# Side-chain replacements in a nanobody against an anti-sigma factor antagonist

The target is an anti-sigma factor antagonist from a Solirubrobacterales bacterium.

Target sequence: MITILPVSTELSINRSDDDRGVVLALSGELDVVSAPQLEQCLKEVLAQPDARVLLDLNGLRFVDSAGVSVLIKAKKDAEASGRAVVLRRPTEQLHRVFSLLGLADWLVYED

Starting nanobody, numbered sequentially along the chain: EVQLVESGGGLVQAGGSLRLSCVASGITIDDSIMAWYRQPPGNERDWVATILDDKTFYADSVKGRFTVSRDNAKNTLYLQMNSLEPEDTATYYCWDFEHGIWGQGTLVTVSS

A model of the two together, with the target as the first chain:
Amino acid sequence: MITILPVSTELSINRSDDDRGVVLALSGELDVVSAPQLEQCLKEVLAQPDARVLLDLNGLRFVDSAGVSVLIKAKKDAEASGRAVVLRRPTEQLHRVFSLLGLADWLVYED
Amino acid sequence: EVQLVESGGGLVQAGGSLRLSCVASGITIDDSIMAWYRQPPGNERDWVATILDDKTFYADSVKGRFTVSRDNAKNTLYLQMNSLEPEDTATYYCWDFEHGIWGQGTLVTVSS
Repeated sequence: MITILPVSTELSINRSDDDRGVVLALSGELDVVSAPQLEQCLKEVLAQPDARVLLDLNGLRFVDSAGVSVLIKAKKDAEASGRAVVLRRPTEQLHRVFSLLGLADWLVYED
Repeated sequence: EVQLVESGGGLVQAGGSLRLSCVASGITIDDSIMAWYRQPPGNERDWVATILDDKTFYADSVKGRFTVSRDNAKNTLYLQMNSLEPEDTATYYCWDFEHGIWGQGTLVTVSS
């Protein structure tokens, strides 16, 4: 059998807190397999009234349509309930996808 | 074969309404991220609206006048266009993000 290196589906979520709220630094791959992990984490963090969450996206090596869907839903649902989700430091892939979807103005590029 | 086919375009007076349809075949569009784009004559293709599940998003130029929706039973995406202006004249395309496919387009002409 030829050993083929598998495509990684691992997602790492590193939480830290600062004055502006909760920072979730995402690294690895956000796809149909790992998207539930982010959804569950967001559910827990956004349970507080007026919760503010910064998703740092710079470490995402890959995002498929399921991953994009989680990011969009999180941002939209937060706005509807008086909470905040900030999408920071998208990769070039995410920038292109969000631009094609007409959502490029949702993205923040500051450190 | 995987296809998106737009229809419902035509000539309409300013202030009028049209409803565009985009019928998908070879794929299921429920839960897909889908969008409408338009290309005015001699210009670039511009984003119009996006739908994800029950969430909808609109370009500022069409917000309040256009409504995107989908009928999963008919595997069809819709664009309801009200209060049409001459600047809405364009070929309208539907797009499926997951499969990366475009329809062939349907022409909308709004006369003043």

All structures and binding changes described here are computed predictions, not laboratory observations.

## Trial 1

With T50->V, D53->Q and E98->Y, predicted binding is reduced relative to the starting nanobody, the first incumbent. In CDR2, T50 hydrogen-bonds to the backbone of target L101 and D53 forms a salt bridge with target K73, while E98 in CDR3 only grazes target S65. Valine lacks the hydroxyl and glutamine the charge, which may matter, but the variant has no reliable pose to inspect.

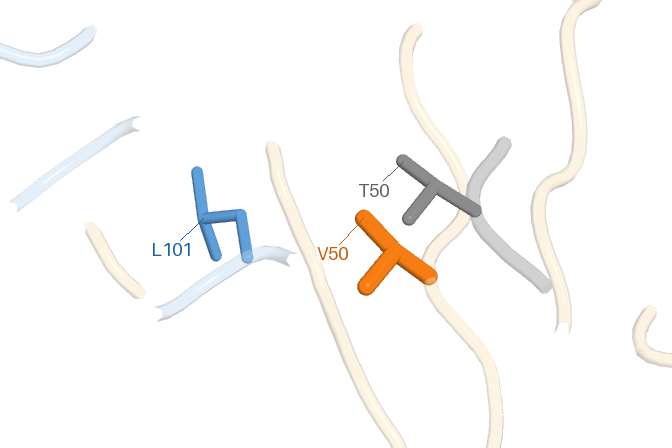
T50->V beside target L101, with the old side chain gray, the new one orange and target residues blue. Dashes in these pictures mark polar contacts in a single prediction; the text goes by what most predictions agree on, which may be fewer bonds.

## Trial 2

Predicted binding is reduced by T50->Q, L52->M and K55->R. The incumbent's L52 rests against the target's helical S69, I72 and K73, while K55 lies along target K73 and K76 and pairs with D77. Arginine keeps the charge, but glutamine and methionine bring longer, more flexible chains. No trustworthy complex emerges, leaving the cause open.

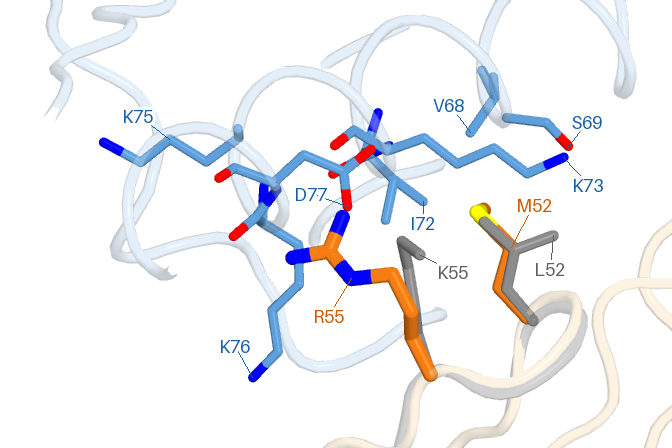
L52->M and K55->R laid onto the earlier pose, near target S69, I72, K73, K76 and D77.

## Trial 3

I33->V, T50->I and D53->Q together reduce predicted binding. I33, in CDR1, makes hydrophobic contact with target V68 and L101, and valine shortens its reach. The other replacements again remove the hydroxyl at 50 and the charge at 53. Any of these could contribute, and the variant cannot be placed with confidence.

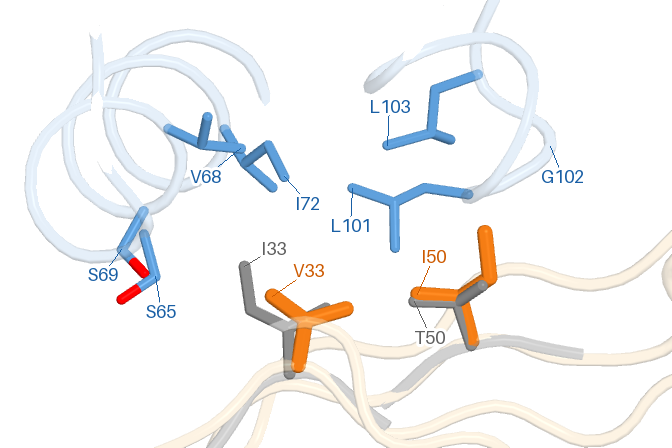
I33->V and T50->I laid onto the earlier pose, near target V68, I72 and L101.

## Trial 4

I33->E is paired with D53->N, and predicted binding is reduced. Glutamate would put a charge against the target's nonpolar V68 and L101, while asparagine cannot form a salt bridge with its K73. Both are plausible costs, though no dependable pose confirms them. The starting nanobody remains the incumbent.

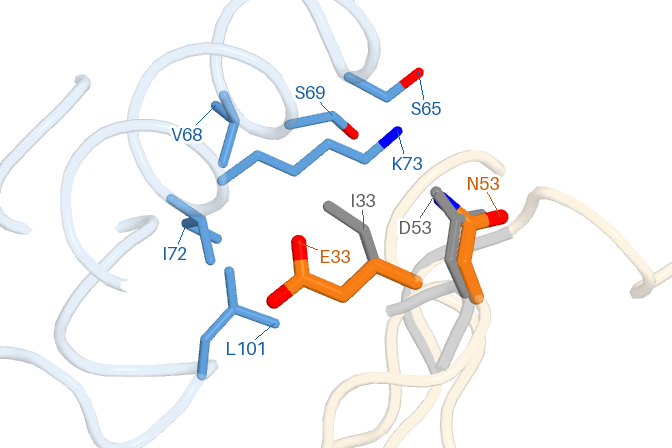
I33->E and D53->N laid onto the earlier pose, near target V68, K73 and L101.

## Trial 5

With K55->R and E98->Q, predicted binding is greatly improved. R55 keeps lysine's packing against target K73 and K76 and its salt bridge to D77, despite sitting near the like charge of K73. Q98 settles against target S65, which glutamate hardly reached. Framework Y37 loses its packing on target L100.

Arginine's broad guanidinium group may pair better with the aspartate, and the closer contact at 98 may help, but neither replacement is tested alone. Both are carried forward in the new incumbent.

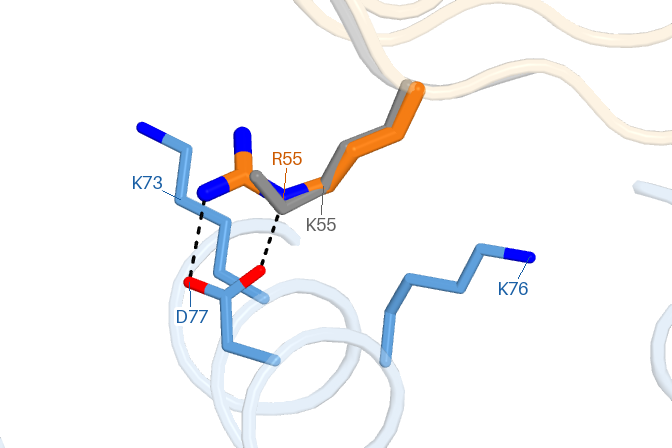
K55->R beside target K73, K76 and D77.

## Trial 6

T56->V, F57->H and F97->Y leave predicted binding greatly reduced. T56 only brushes target K76, but both phenylalanines are well engaged: F57 in CDR2 with target I72, K76, L103 and W106, and F97 in CDR3 with target S65, V68, V97 and L101. More polar rings may suit these largely hydrophobic patches poorly, although the variant's placement is too uncertain to tell.

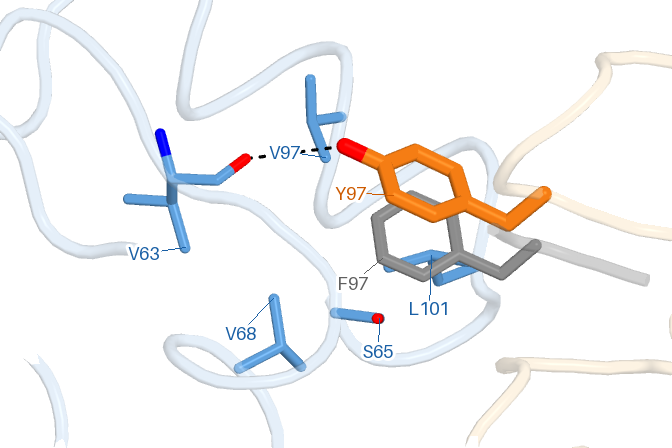
F97->Y among target V63, S65, V68, V97 and L101.

## Trial 7

For R55->G with F97->W, predicted binding is sharply reduced. Glycine gives up the salt bridge to target D77 and scarcely meets K76. Nearby, binder L52 and D53 both lose hold of target K73. The larger W97 reaches target D64 but no longer L101, and binder Q98 leaves target S65. Binder Y37 regains its packing on target L100, apparently too little to compensate.

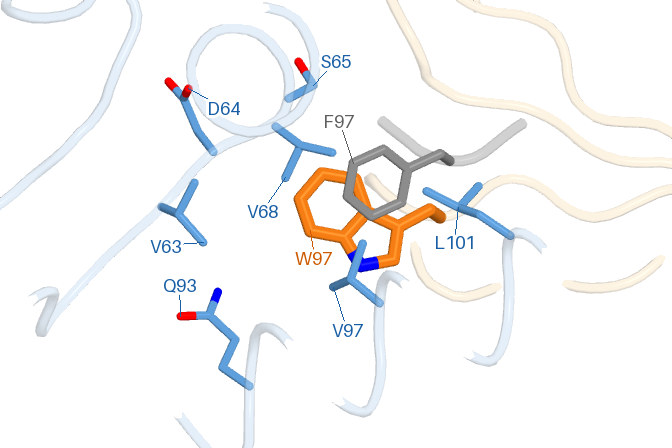
F97->W near target D64, S65, V68, V97 and L101.

## Trial 8

Combining I33->L and R55->S greatly reduces predicted binding. Leucine, branched differently from isoleucine, keeps target L101 but loses V68. Serine is too short and uncharged to replace arginine's pairing with target D77. Binder F57 also comes away from target I72 and K76, and binder W95 from target L100, suggesting that the interface loosens beyond the replaced positions.

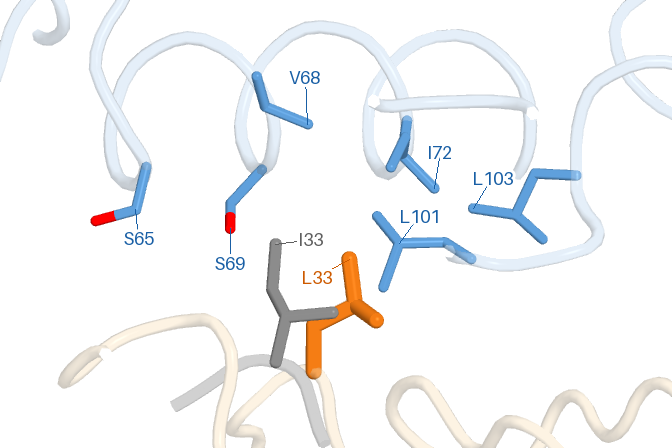
I33->L near target V68, I72 and L101.

## Trial 9

Under F57->P and W95->R, predicted binding is much reduced. Proline touches only target G102, abandoning the patch that the phenyl ring covered. W95 in CDR3 lay against target L100 and L101, where the charged arginine finds no lasting contact. The nanobody shifts, and framework W47 loses its hydrogen bond to the backbone of target L101. Stripping aromatic rings from hydrophobic surfaces is a likely cause.

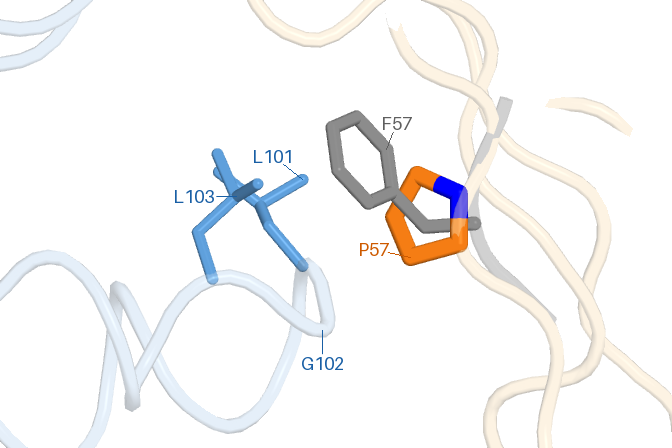
F57->P near target L101, G102 and L103, with the old binder laid onto the new pose.

## Trial 10

I33->H and T50->I produce a large reduction in predicted binding. Both positions touch target L101 in the incumbent. Histidine brings a polar ring to that leucine and to target V68, while isoleucine cannot make threonine's side-chain hydrogen bond. With no credible pose, these explanations remain inferences.

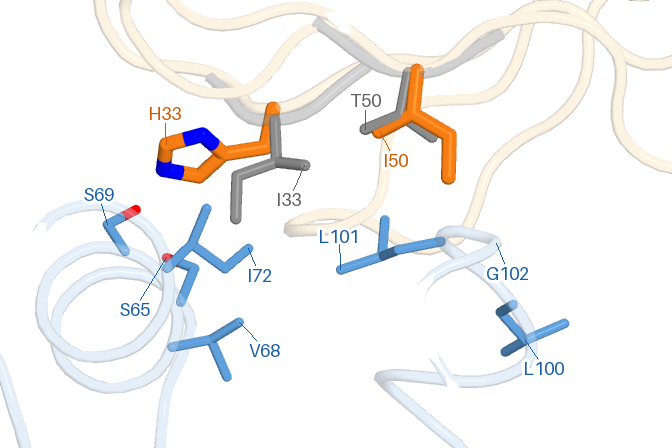
I33->H and T50->I laid onto the earlier pose, near target V68, L100 and L101.

## Trial 11

With L52->V, Q98->D and G100->D, predicted binding is improved. The smaller V52 still meets target S69, I72 and K73, and its neighbor D53 now packs against that lysine as well as pairing with it. D98 adds a hydrogen bond to target S65, whose hydroxyl is a natural partner for a carboxylate. Binder W95 loses target L101.

The new hydrogen bond may contribute, though the replacements cannot be separated. Position 100, in CDR3, makes no persistent contact before or after, so contacts reveal no role for it. All three replacements pass into the new incumbent.

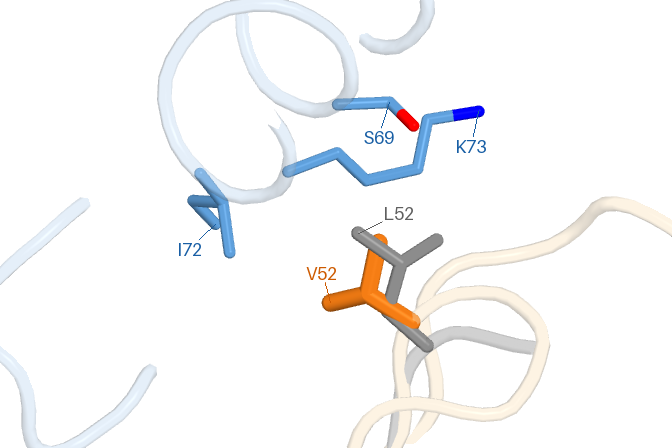
L52->V against target S69, I72 and K73.

## Trial 12

Predicted binding is greatly reduced with R55->K, F57->L and F97->Q. Lysine now hydrogen-bonds to target S69 and no longer pairs with D77, although it did in the starting design. L57 holds target L103 and W106 but not I72 or K76, and Q97 keeps target V97 and L101 but not S65 or V68. Each seems to cover only part of the surface that a phenyl ring spanned.

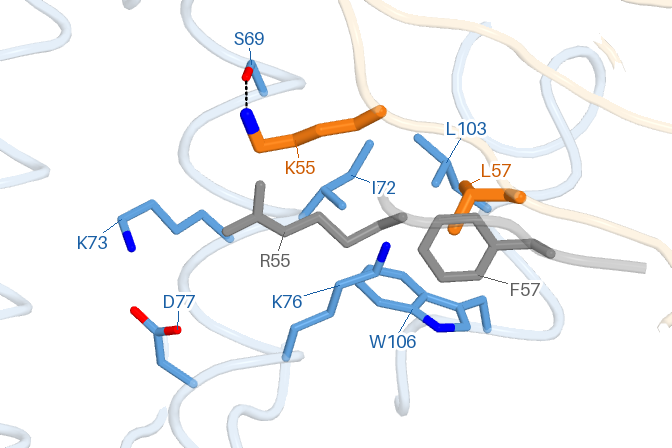
F57->L and R55->K near target S69, I72, K73, D77, L103 and W106.

## Trial 13

T50->L, D53->E and F57->P leave predicted binding far reduced. The nanobody adopts a different pose, in which L50 touches target L100 and L101 without threonine's hydrogen bond. E53 keeps its charge but bonds to target S69 instead of K73, and P57 meets only target L101. The rearrangement makes individual effects hard to judge.

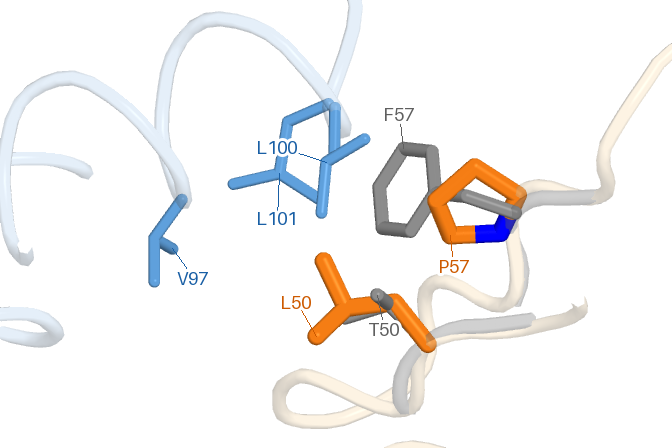
F57->P and T50->L near target V97, L100 and L101, with the old binder laid onto the new pose.

## Trial 14

With I33->D, F57->E and D98->S, predicted binding is again greatly reduced, and no convincing complex forms. Carboxylates replace the side chains that covered target V68 and L101 and the patch around I72, L103 and W106. Burying charges there would probably be costly. Serine may also be too short to keep the hydrogen bond to target S65.

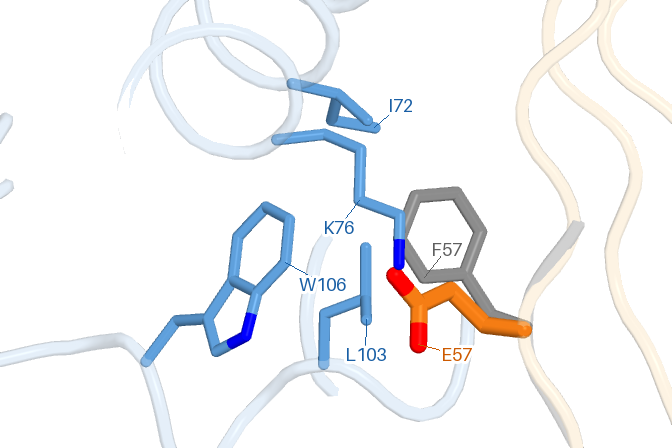
F57->E laid onto the earlier pose, near target I72, K76, L103 and W106.

## Trial 15

V52->L, D98->L and D100->G greatly reduce predicted binding. The variant has no reliable pose, yet it differs from the trial 5 design only in having leucine rather than glutamine at 98. That points to position 98: a nonpolar side chain probably suits the surroundings of target S65 poorly, and cannot hydrogen-bond to it as aspartate does.

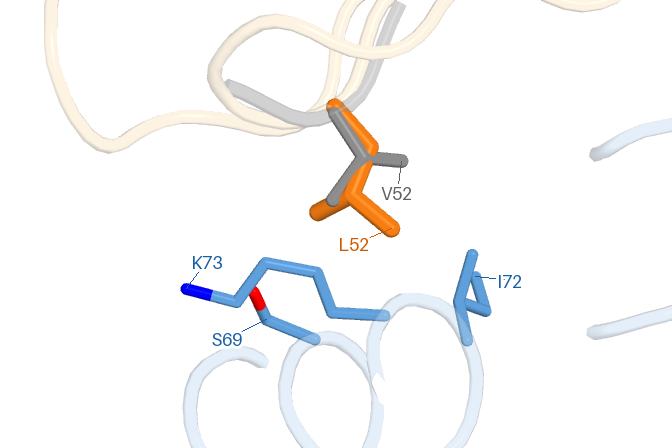
V52->L laid onto the earlier pose, near target S69, I72 and K73.

## Trial 16

For V52->P, R55->K and F97->L, predicted binding is sharply reduced. In a shifted pose, P52 only skims the target, and K55 lies on target W106 instead of pairing with D77. L97 gains a backbone hydrogen bond to target S65 but leaves V68, V97 and L101. Binder I33 also loses target V68 and L101, so poorer hydrophobic coverage may explain part of the result.

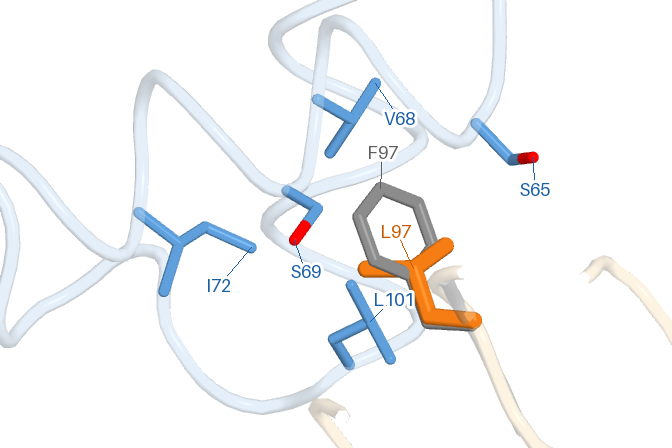
F97->L near target S65, V68, S69 and L101, with the old binder laid onto the new pose.

## Trial 17

V52->I, F57->P and W95->G bring a large reduction in predicted binding. The nanobody docks differently, with I52 on target W106 rather than S69, I72 and K73. P57 hardly reaches target G102, and G95 has no side chain to cover target L100. As in trial 9, losing the rings at 57 and 95 together probably removes support for the original pose.

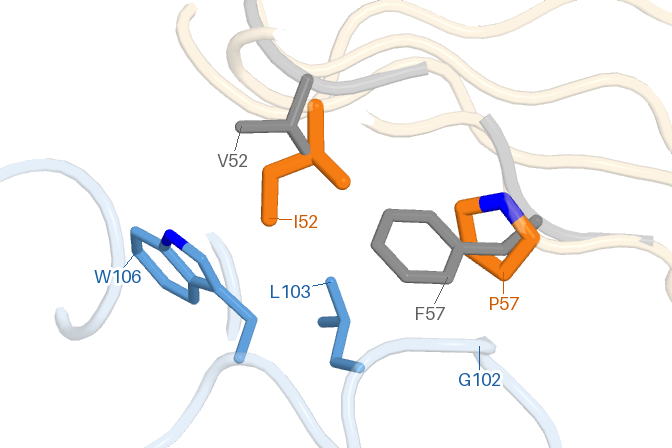
F57->P and V52->I near target G102, L103 and W106, with the old binder laid onto the new pose.

## Trial 18

Predicted binding is much reduced by T50->I, V52->Q and D53->A. I50 packs against target L100 and L101 without a hydrogen bond, Q52 moves to target I72 and L101, and A53 loses target K73 entirely. As the pose shifts, framework Y37 and W47 lose their hydrogen bonds to the backbone of target L100 and L101. The new packing seems a poor substitute for these polar anchors.

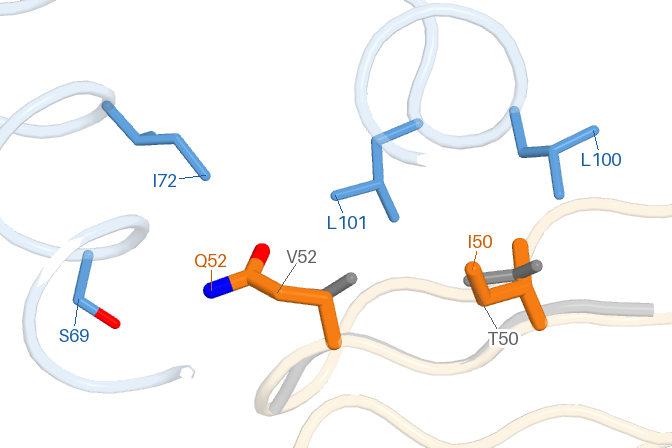
V52->Q and T50->I near target S69, I72, L100 and L101, with the old binder laid onto the new pose.

## Trial 19

With F57->S and D98->Y, predicted binding is greatly reduced. Serine is too small and polar to cover target I72, L103 and W106, and tyrosine puts a bulky ring where aspartate bonded to target S65. Either could be responsible, and the modelled pose is too doubtful to decide. The incumbent stands.

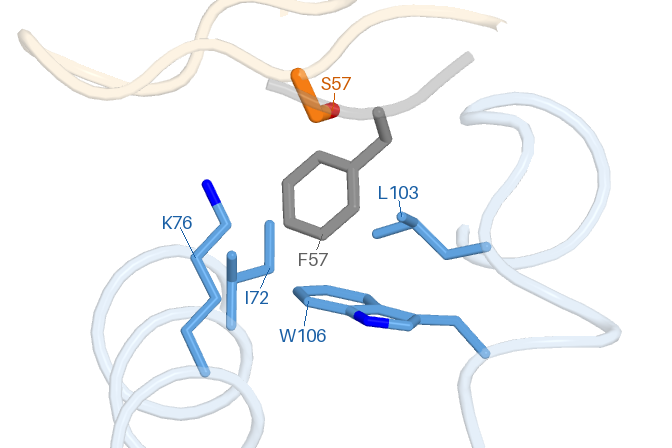
F57->S near target I72, K76, L103 and W106.

## The resulting design

The best design is the one from trial 11, carrying L52->V, K55->R, E98->D and G100->D. Its predicted binding is greatly improved over the start, and its interface is modelled with confidence.

Final sequence: EVQLVESGGGLVQAGGSLRLSCVASGITIDDSIMAWYRQPPGNERDWVATIVDDRTFYADSVKGRFTVSRDNAKNTLYLQMNSLEPEDTATYYCWDFDHDIWGQGTLVTVSS

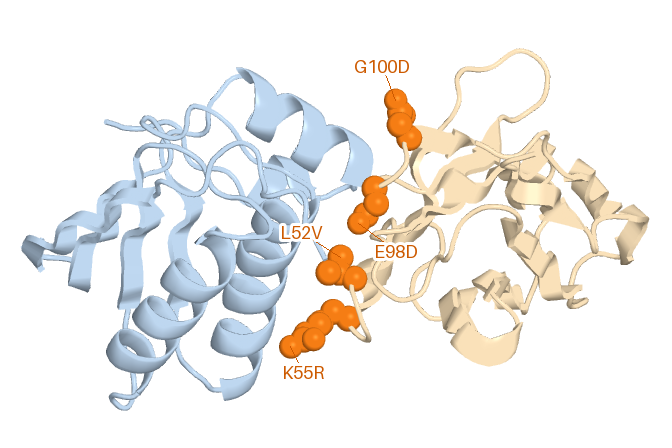
The whole final complex, with the target pale blue, the binder pale orange and side chains that differ from the start as orange spheres.

## What this target wants from a binder

The predictions favor hydrophobic coverage held in place by polar contacts, though replacements were always tried in groups and most single-position preferences are inferred.

Binder I33 and F97 cover target V68 and L101, F57 spans target I72, L103 and W106, and W95 rests on target L100. Isoleucine at 33 and these aromatic rings are worth keeping. Binder Y37, W47 and T50 hydrogen-bond to the backbone of target L100 and L101, and every variant that replaced T50 fared worse.

Along the target helix, the predictions favor valine or leucine at binder position 52, aspartate at 53 opposite target K73, and a long positive side chain at 55 opposite target D77, with arginine in the best designs. Position 98 suits aspartate or glutamine beside target S65.

They argue against charged or polar groups on the hydrophobic patches, proline at 57, short side chains at 55, loss of the charge at 53, and leucine or tyrosine at 98.